Side-chain swaps in a minibinder against the ATP synthase epsilon chain

The target is the bacterial ATP synthase epsilon chain.

Target sequence: MKFFLEIITPERLAYKDEVDMVTAPTARGIIGVLAHHVPLFTRLLDGEVKITKGSEEFFLAIGGGFMEVTKDRVSILVTRAVHARELNEVEIKKAESRARDALSRGVKGAELVEAQSLLRRTLLEMKVVRRKRLVIH

Starting binder sequence: MSEIRKEFIRRLKRELRLLEEGSDELRTPRPGDPLYDVGGVFYVDPPSRPEKLTPEEAREIIKQLKKIIAEAEA

Predicted starting complex, target first:
Amino acid sequence: MKFFLEIITPERLAYKDEVDMVTAPTARGIIGVLAHHVPLFTRLLDGEVKITKGSEEFFLAIGGGFMEVTKDRVSILVTRAVHARELNEVEIKKAESRARDALSRGVKGAELVEAQSLLRRTLLEMKVVRRKRLVIH
Amino acid sequence: MSEIRKEFIRRLKRELRLLEEGSDELRTPRPGDPLYDVGGVFYVDPPSRPEKLTPEEAREIIKQLKKIIAEAEA
């Protein structure tokens, strides 16, 4: 049984399809949503979203936001959403190295916050990009 | 402002309005409910029971809604 899923950011519609299941990180833990779901609205944390469609799994790295579950659809409304297929591991590693270098130089104030944020994002993106490399039967 | 950004903001403003009016009807389903295994919501890892939002959680959601709406409008 499938349901309609959309993932929306302020910049774009990152995903739209009928799917079997979506899992998402919430403040209370990772939740899964199936078809014929009851209404739900919850906060989503930065993390990994997994979408299951048939035998396929799709992974996205998301920024914080919310999930709205209604009779008709599930809407994931997040500040950022990037498919694993859109990620470039080489560029992620370069960004990670830059963030780590800034932290090791002892940057302060706004630069520190930016470096910490970039590091968290690149670590999440690296986890997500490596999902598409995992072949498990 | 793009159409998708307007839709993003509209969706969040709708939920904010519902929460501020005291309409807190959203709940996570419980294990064992008829829709749980075929269309419900469940916790994946580790297994845990869905629970009603606490007042503190609701206040935090309202705070985060306002923050994200403001950032999207900027």

All structures and binding effects described here are computed predictions, not experimental measurements.

The first variant, Leu65→Tyr in the binder's second helix, is predicted to destabilize the complex severely. Leu65 rests against the target's Phe66, and with tyrosine there the binder cannot be placed reliably. A larger ring with a polar tip probably does not fit this hydrophobic contact. The starting design remains the template, the best design so far.

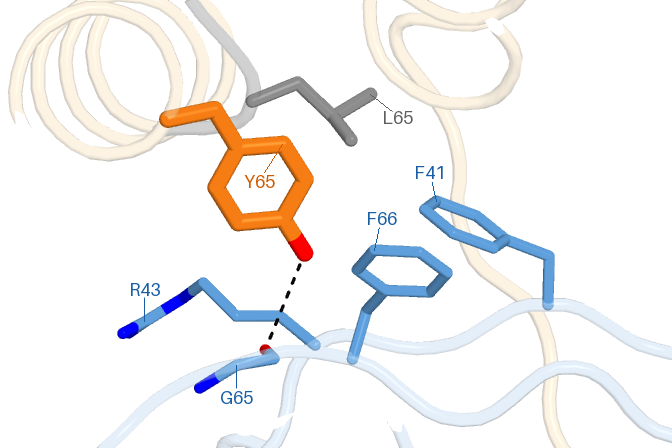
Leu65→Tyr, with the old side chain gray, the new one orange, and target residues Phe41, Arg43, Gly65 and Phe66 blue. These views use one predicted model apiece and draw its polar contacts as dashes; the text follows the consensus of the predictions, so the two can differ.

Pairing Arg5→Lys in the first helix with Glu57→Tyr in the second leaves predicted binding about the same. Lys5 still touches the target's Pro10 but loses arginine's salt bridge to Glu11. Position 57 trades a salt bridge with target Arg28 for packing against it and a hydrogen bond to Thr42. Gains and losses may cancel, and neither swap is kept.

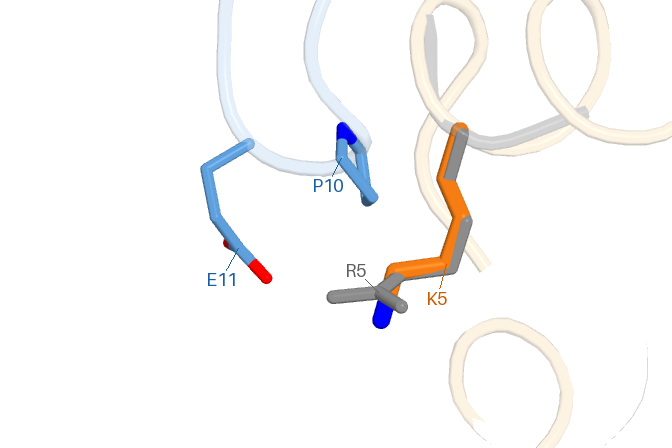
Arg5→Lys beside target Pro10 and Glu11.

Arg11→Ser in the first helix, with Leu35→Glu in a loop, gives a far poorer predicted binder. Arg11 forms a salt bridge with the target's Glu6, hydrogen-bonds to Ser75 and lies against Leu77, whereas Leu35 only grazes target His36 and Val38. The variant has no dependable bound structure. Losing arginine's reach seems the likelier cause, though the swaps are not tested separately.

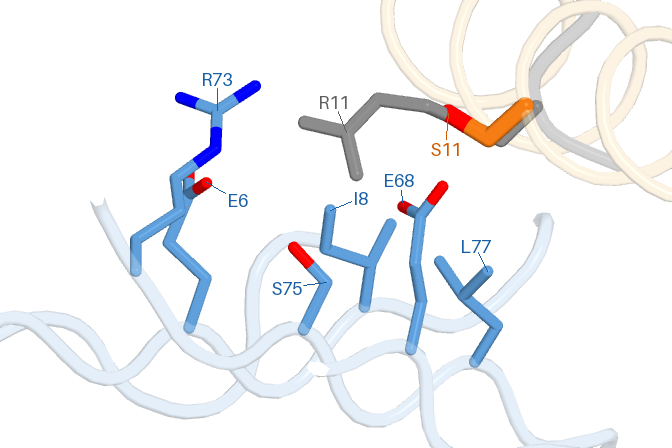
Arg11→Ser among target residues including Glu6, Arg73, Ser75 and Leu77.

Leu12→Tyr, also in the first helix, is predicted to destabilize the complex greatly. The leucine sits against the target's Phe66 and Leu77, and once it is replaced the binding mode becomes uncertain. As at binder position 65, there may be too little room for a rigid ring.

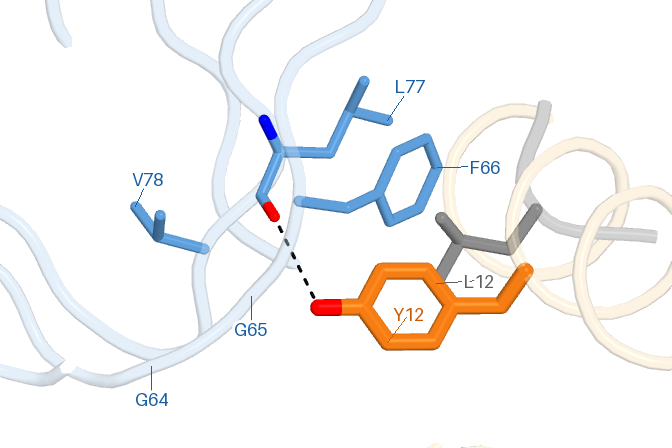
Leu12→Tyr near target Gly65, Phe66 and Leu77.

A variant combining Gly40→Leu in a loop with Leu65→Phe is a much poorer predicted binder. Gly40 makes a backbone hydrogen bond to the target's Leu34, and no trustworthy placement survives the swaps. The loop may need glycine's flexibility, or position 65 may reject a ring even without the hydroxyl; either could account for the result.

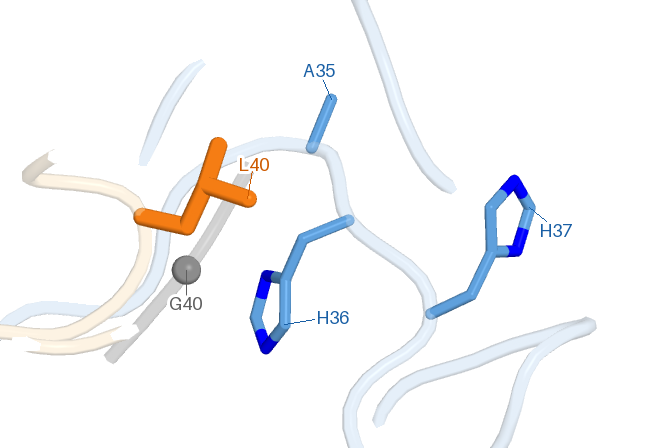
Gly40→Leu beside target Ala35, His36 and His37.

Glu15→Tyr, in the first helix, is predicted to stabilize the complex. Glutamate touches the target's Phe41 and Glu68, bringing two negative charges together. Tyrosine keeps both contacts, hydrogen-bonds to Glu68 and reaches target Leu77, while binder Ala72 gains a contact with target Pro10. Replacing repulsion with a hydrogen bond and a broader packing surface plausibly explains the gain. This variant becomes the template.

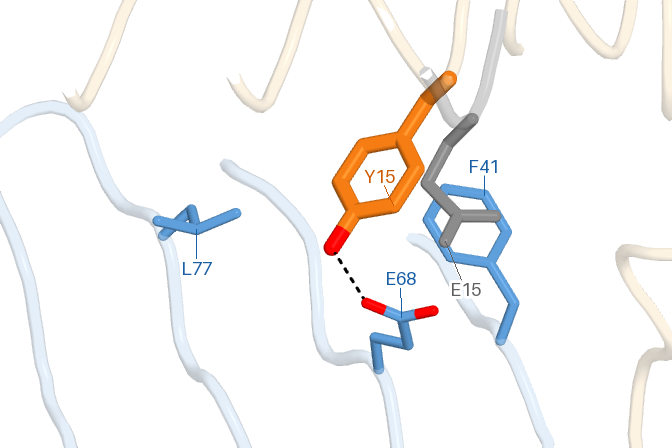
Glu15→Tyr with target Phe41, Glu68 and Leu77.

Ser48→Ala in the third strand and Gln64→Val in the second helix together make a better predicted binder. Ser48 has no lasting target contact, and alanine merely brushes the target's Val38. Val64 retains glutamine's contact with target Arg43 and adds Phe66, and binder Glu60 now forms a salt bridge with Arg43. The contacts point toward the hydrophobic valine without isolating its effect. Both swaps enter the template.

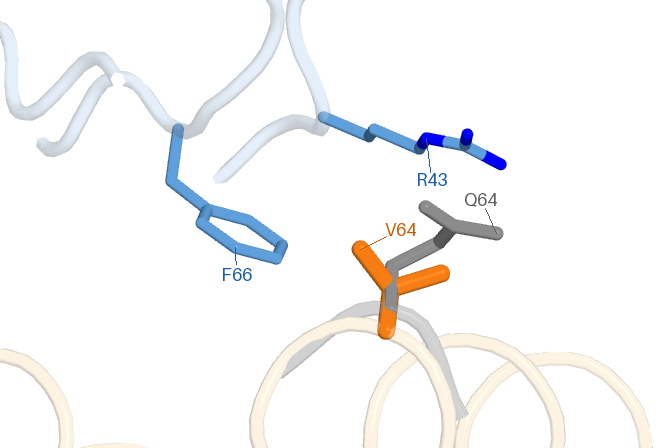
Gln64→Val beside target Arg43 and Phe66.

The double reversal Tyr15→Glu and Val64→Gln is predicted to destabilize the complex. The binder shifts, and position 15 loses its hydrogen bond to target Glu68 and its contact with Leu77 as the like charges meet again. Gln64 touches both target Arg43 and Phe66 here, so position 15 is the more obvious suspect. The template keeps Tyr15 and Val64.

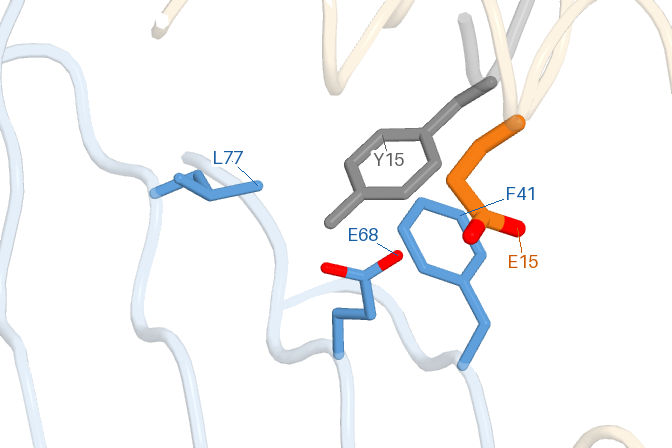
Tyr15→Glu with target Phe41, Glu68 and Leu77.

With Phe8→Tyr in the first helix, predicted binding is essentially unchanged. Either ring covers the target's Ile8, Thr9, Pro10, Leu77 and Val78, and the hydroxyl adds a hydrogen bond to the Val78 backbone. That gain may be offset elsewhere, as binder Tyr15 leaves target Leu77 and binder Glu60 loses its salt bridge. Phenylalanine stays.

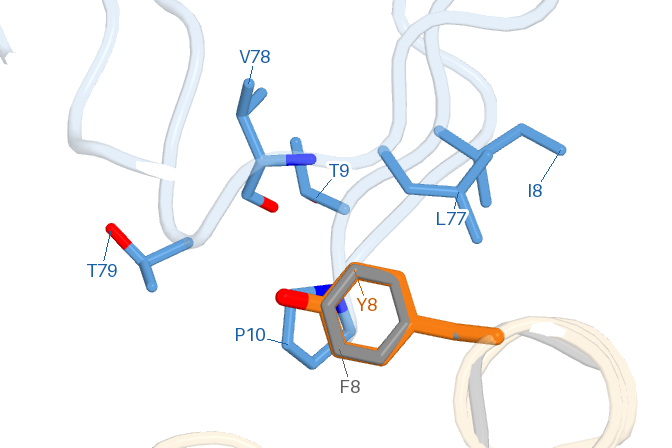
Phe8→Tyr among target residues including Ile8, Pro10, Leu77 and Val78.

Leu12→Trp yields a far poorer predicted binder. In the current template, Leu12 contacts only the target's Leu77. Tryptophan also reaches target Gly65 and Phe66, but binder Tyr15 loses its hold on Leu77. The added contacts alone do not explain so large a drop; taken with the tyrosine result, it suggests that bulky rings crowd this site.

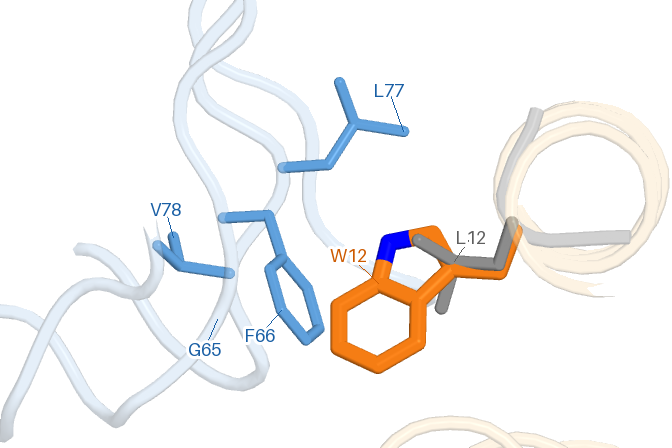
Leu12→Trp with target Gly65, Phe66, Leu77 and Val78.

Arg5→Leu with the loop swap Asp45→Leu is predicted to be roughly neutral. Leucine preserves the contact with target Pro10 and gives up the salt bridge to Glu11, while position 45 makes no persistent target contact in either form. Both replacements of Arg5 thus hint that its salt bridge is dispensable. The template is unchanged.

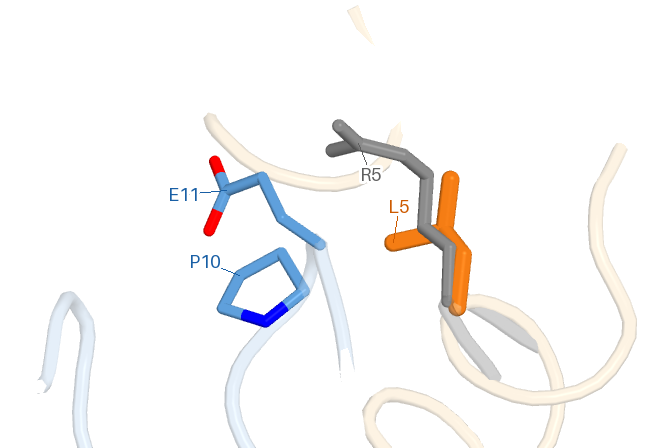
Arg5→Leu beside target Pro10 and Glu11.

Tyr43→Ile, in the second strand, makes neither a better nor a poorer predicted binder. In this template the tyrosine lies against the target's Met21 and Gly32; isoleucine keeps both and adds Leu34. A branched hydrophobic side chain apparently serves as well as the ring, but the swap is not carried forward.

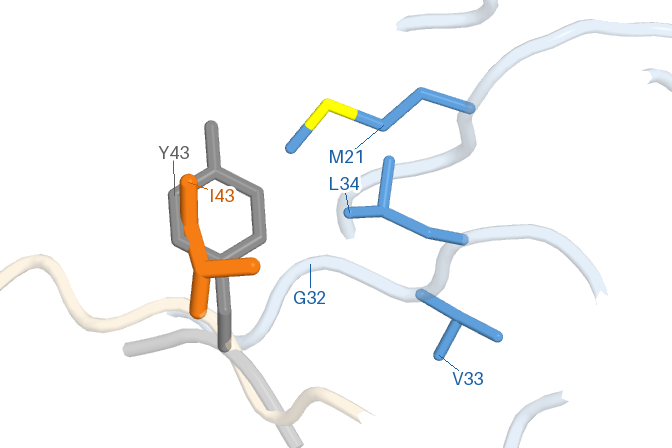
Tyr43→Ile with target Met21, Gly32, Val33 and Leu34.

Tyr15→His is predicted to destabilize the complex. Histidine still touches the target's Phe41 and hydrogen-bonds to Glu68, but falls short of Leu77. Binder Arg11 replaces Arg14 as the salt-bridge partner of Glu68, and binder Thr28 and Ile61 lose their contacts with target Phe41. The hydrogen bond alone therefore seems insufficient, and tyrosine's size probably matters too.

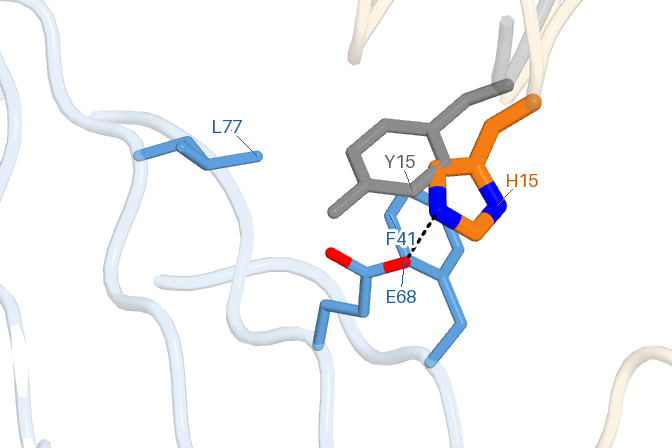
Tyr15→His with target Phe41, Glu68 and Leu77.

Pro46→Glu in a loop and Pro50→Val in the third strand are together predicted to stabilize the complex. Position 46 loses its faint contact with the target's His36 and Val38, while valine, like the proline before it, lies against target Val38 and Leu40. The gains appear elsewhere: binder Pro29 meets target Ile31 and Thr42, and binder Arg30 meets target Arg28. Removing the prolines may let the backbone settle more favorably, though neither swap can be credited alone. Both join the template.

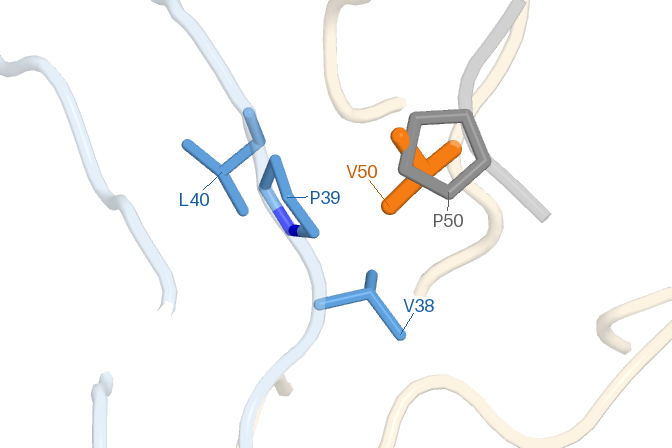
Pro50→Val beside target Val38, Pro39 and Leu40.

Tyr15→Arg combined with Tyr43→Lys is a poorer predicted binder. Arg15 forms a salt bridge with the target's Glu68 but misses Leu77. Tyr43, which in this template rests on target Arg28, Gly29 and Ile31, gives way to a lysine that only skims Leu34. The binder shifts, and its Leu26 and Thr28 let go of target Phe41. The new charge pair apparently cannot repay the lost packing, and both tyrosines stay.

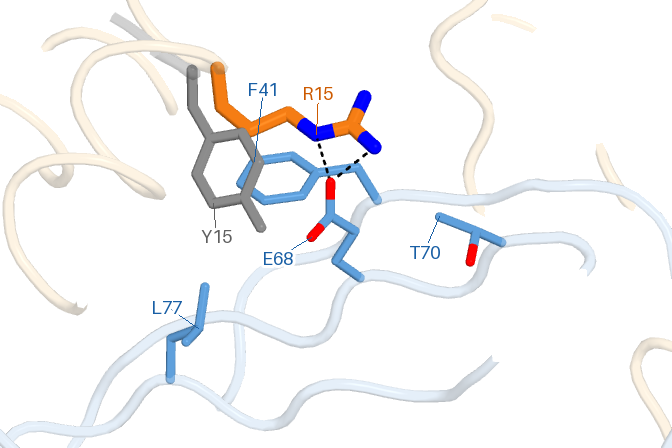
Tyr15→Arg with target Phe41, Glu68, Thr70 and Leu77.

Arg11→Leu, together with Phe42→Met in the second strand, is predicted to destabilize the complex. Leu11 keeps the contact with target Leu77 but cannot bond to Glu6 or Ser75. Met42 retains the backbone hydrogen bond to target Gly32 and adds one to Ile30, while its packing moves from Gly32 and Leu34 to Ile31. Binder Val38 also loses its hold on the target's Val38. Both variants lacking Arg11 fare worse, which suggests its polar contacts matter, although each carries a second swap. Neither swap is adopted.

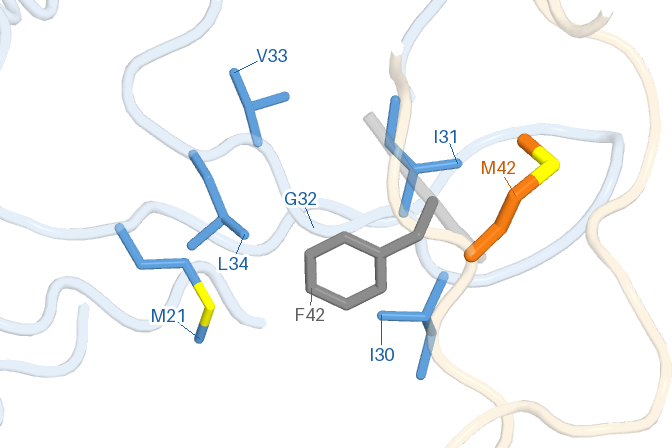
Phe42→Met among target residues including Ile30, Ile31, Gly32 and Leu34.

The best design overall carries Glu15→Tyr, Pro46→Glu, Ser48→Ala, Pro50→Val and Gln64→Val. It is a far better predicted binder than the starting design, and its interface is modelled with confidence.

Final binder sequence: MSEIRKEFIRRLKRYLRLLEEGSDELRTPRPGDPLYDVGGVFYVDEPARVEKLTPEEAREIIKVLKKIIAEAEA

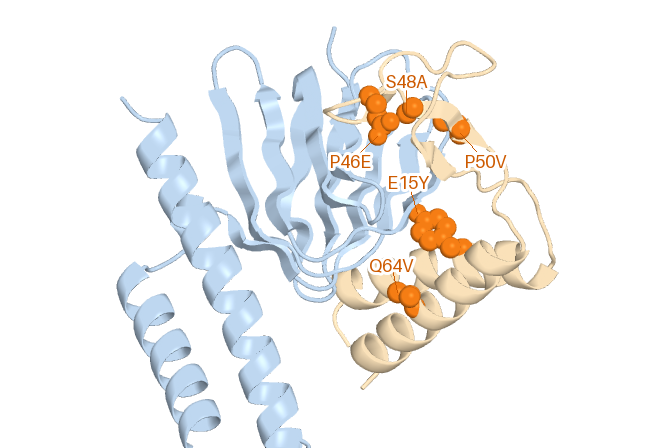
The whole final complex, with the target pale blue, the binder pale orange and the side chains that differ from the start as orange spheres.

Against this target, the predictions favor a binder whose helices cover the hydrophobic surface around the target's Ile8, Phe41, Phe66 and Leu77 with closely fitted side chains. On the binder, that means an aromatic ring at position 8, leucines at 12 and 65, and probably compact hydrophobic residues at 61 and 64. Tyrosine at 15 is the best-supported choice, combining packing with a hydrogen bond to target Glu68. Arginine appears preferred at 11, where it reaches target Glu6 and Ser75.

The models also pair the backbone of binder residues 40 to 44 with the target's stretch from Ile30 to His36, and they favor Glu46 and Val50 together over prolines. Binder position 5 tolerates lysine or leucine in the combinations tried, and position 43 accepts isoleucine. The predictions argue against bulky rings at 12 and 65, a negative charge facing target Glu68, and replacements at 15 that keep a polar bond but give up packing against target Leu77.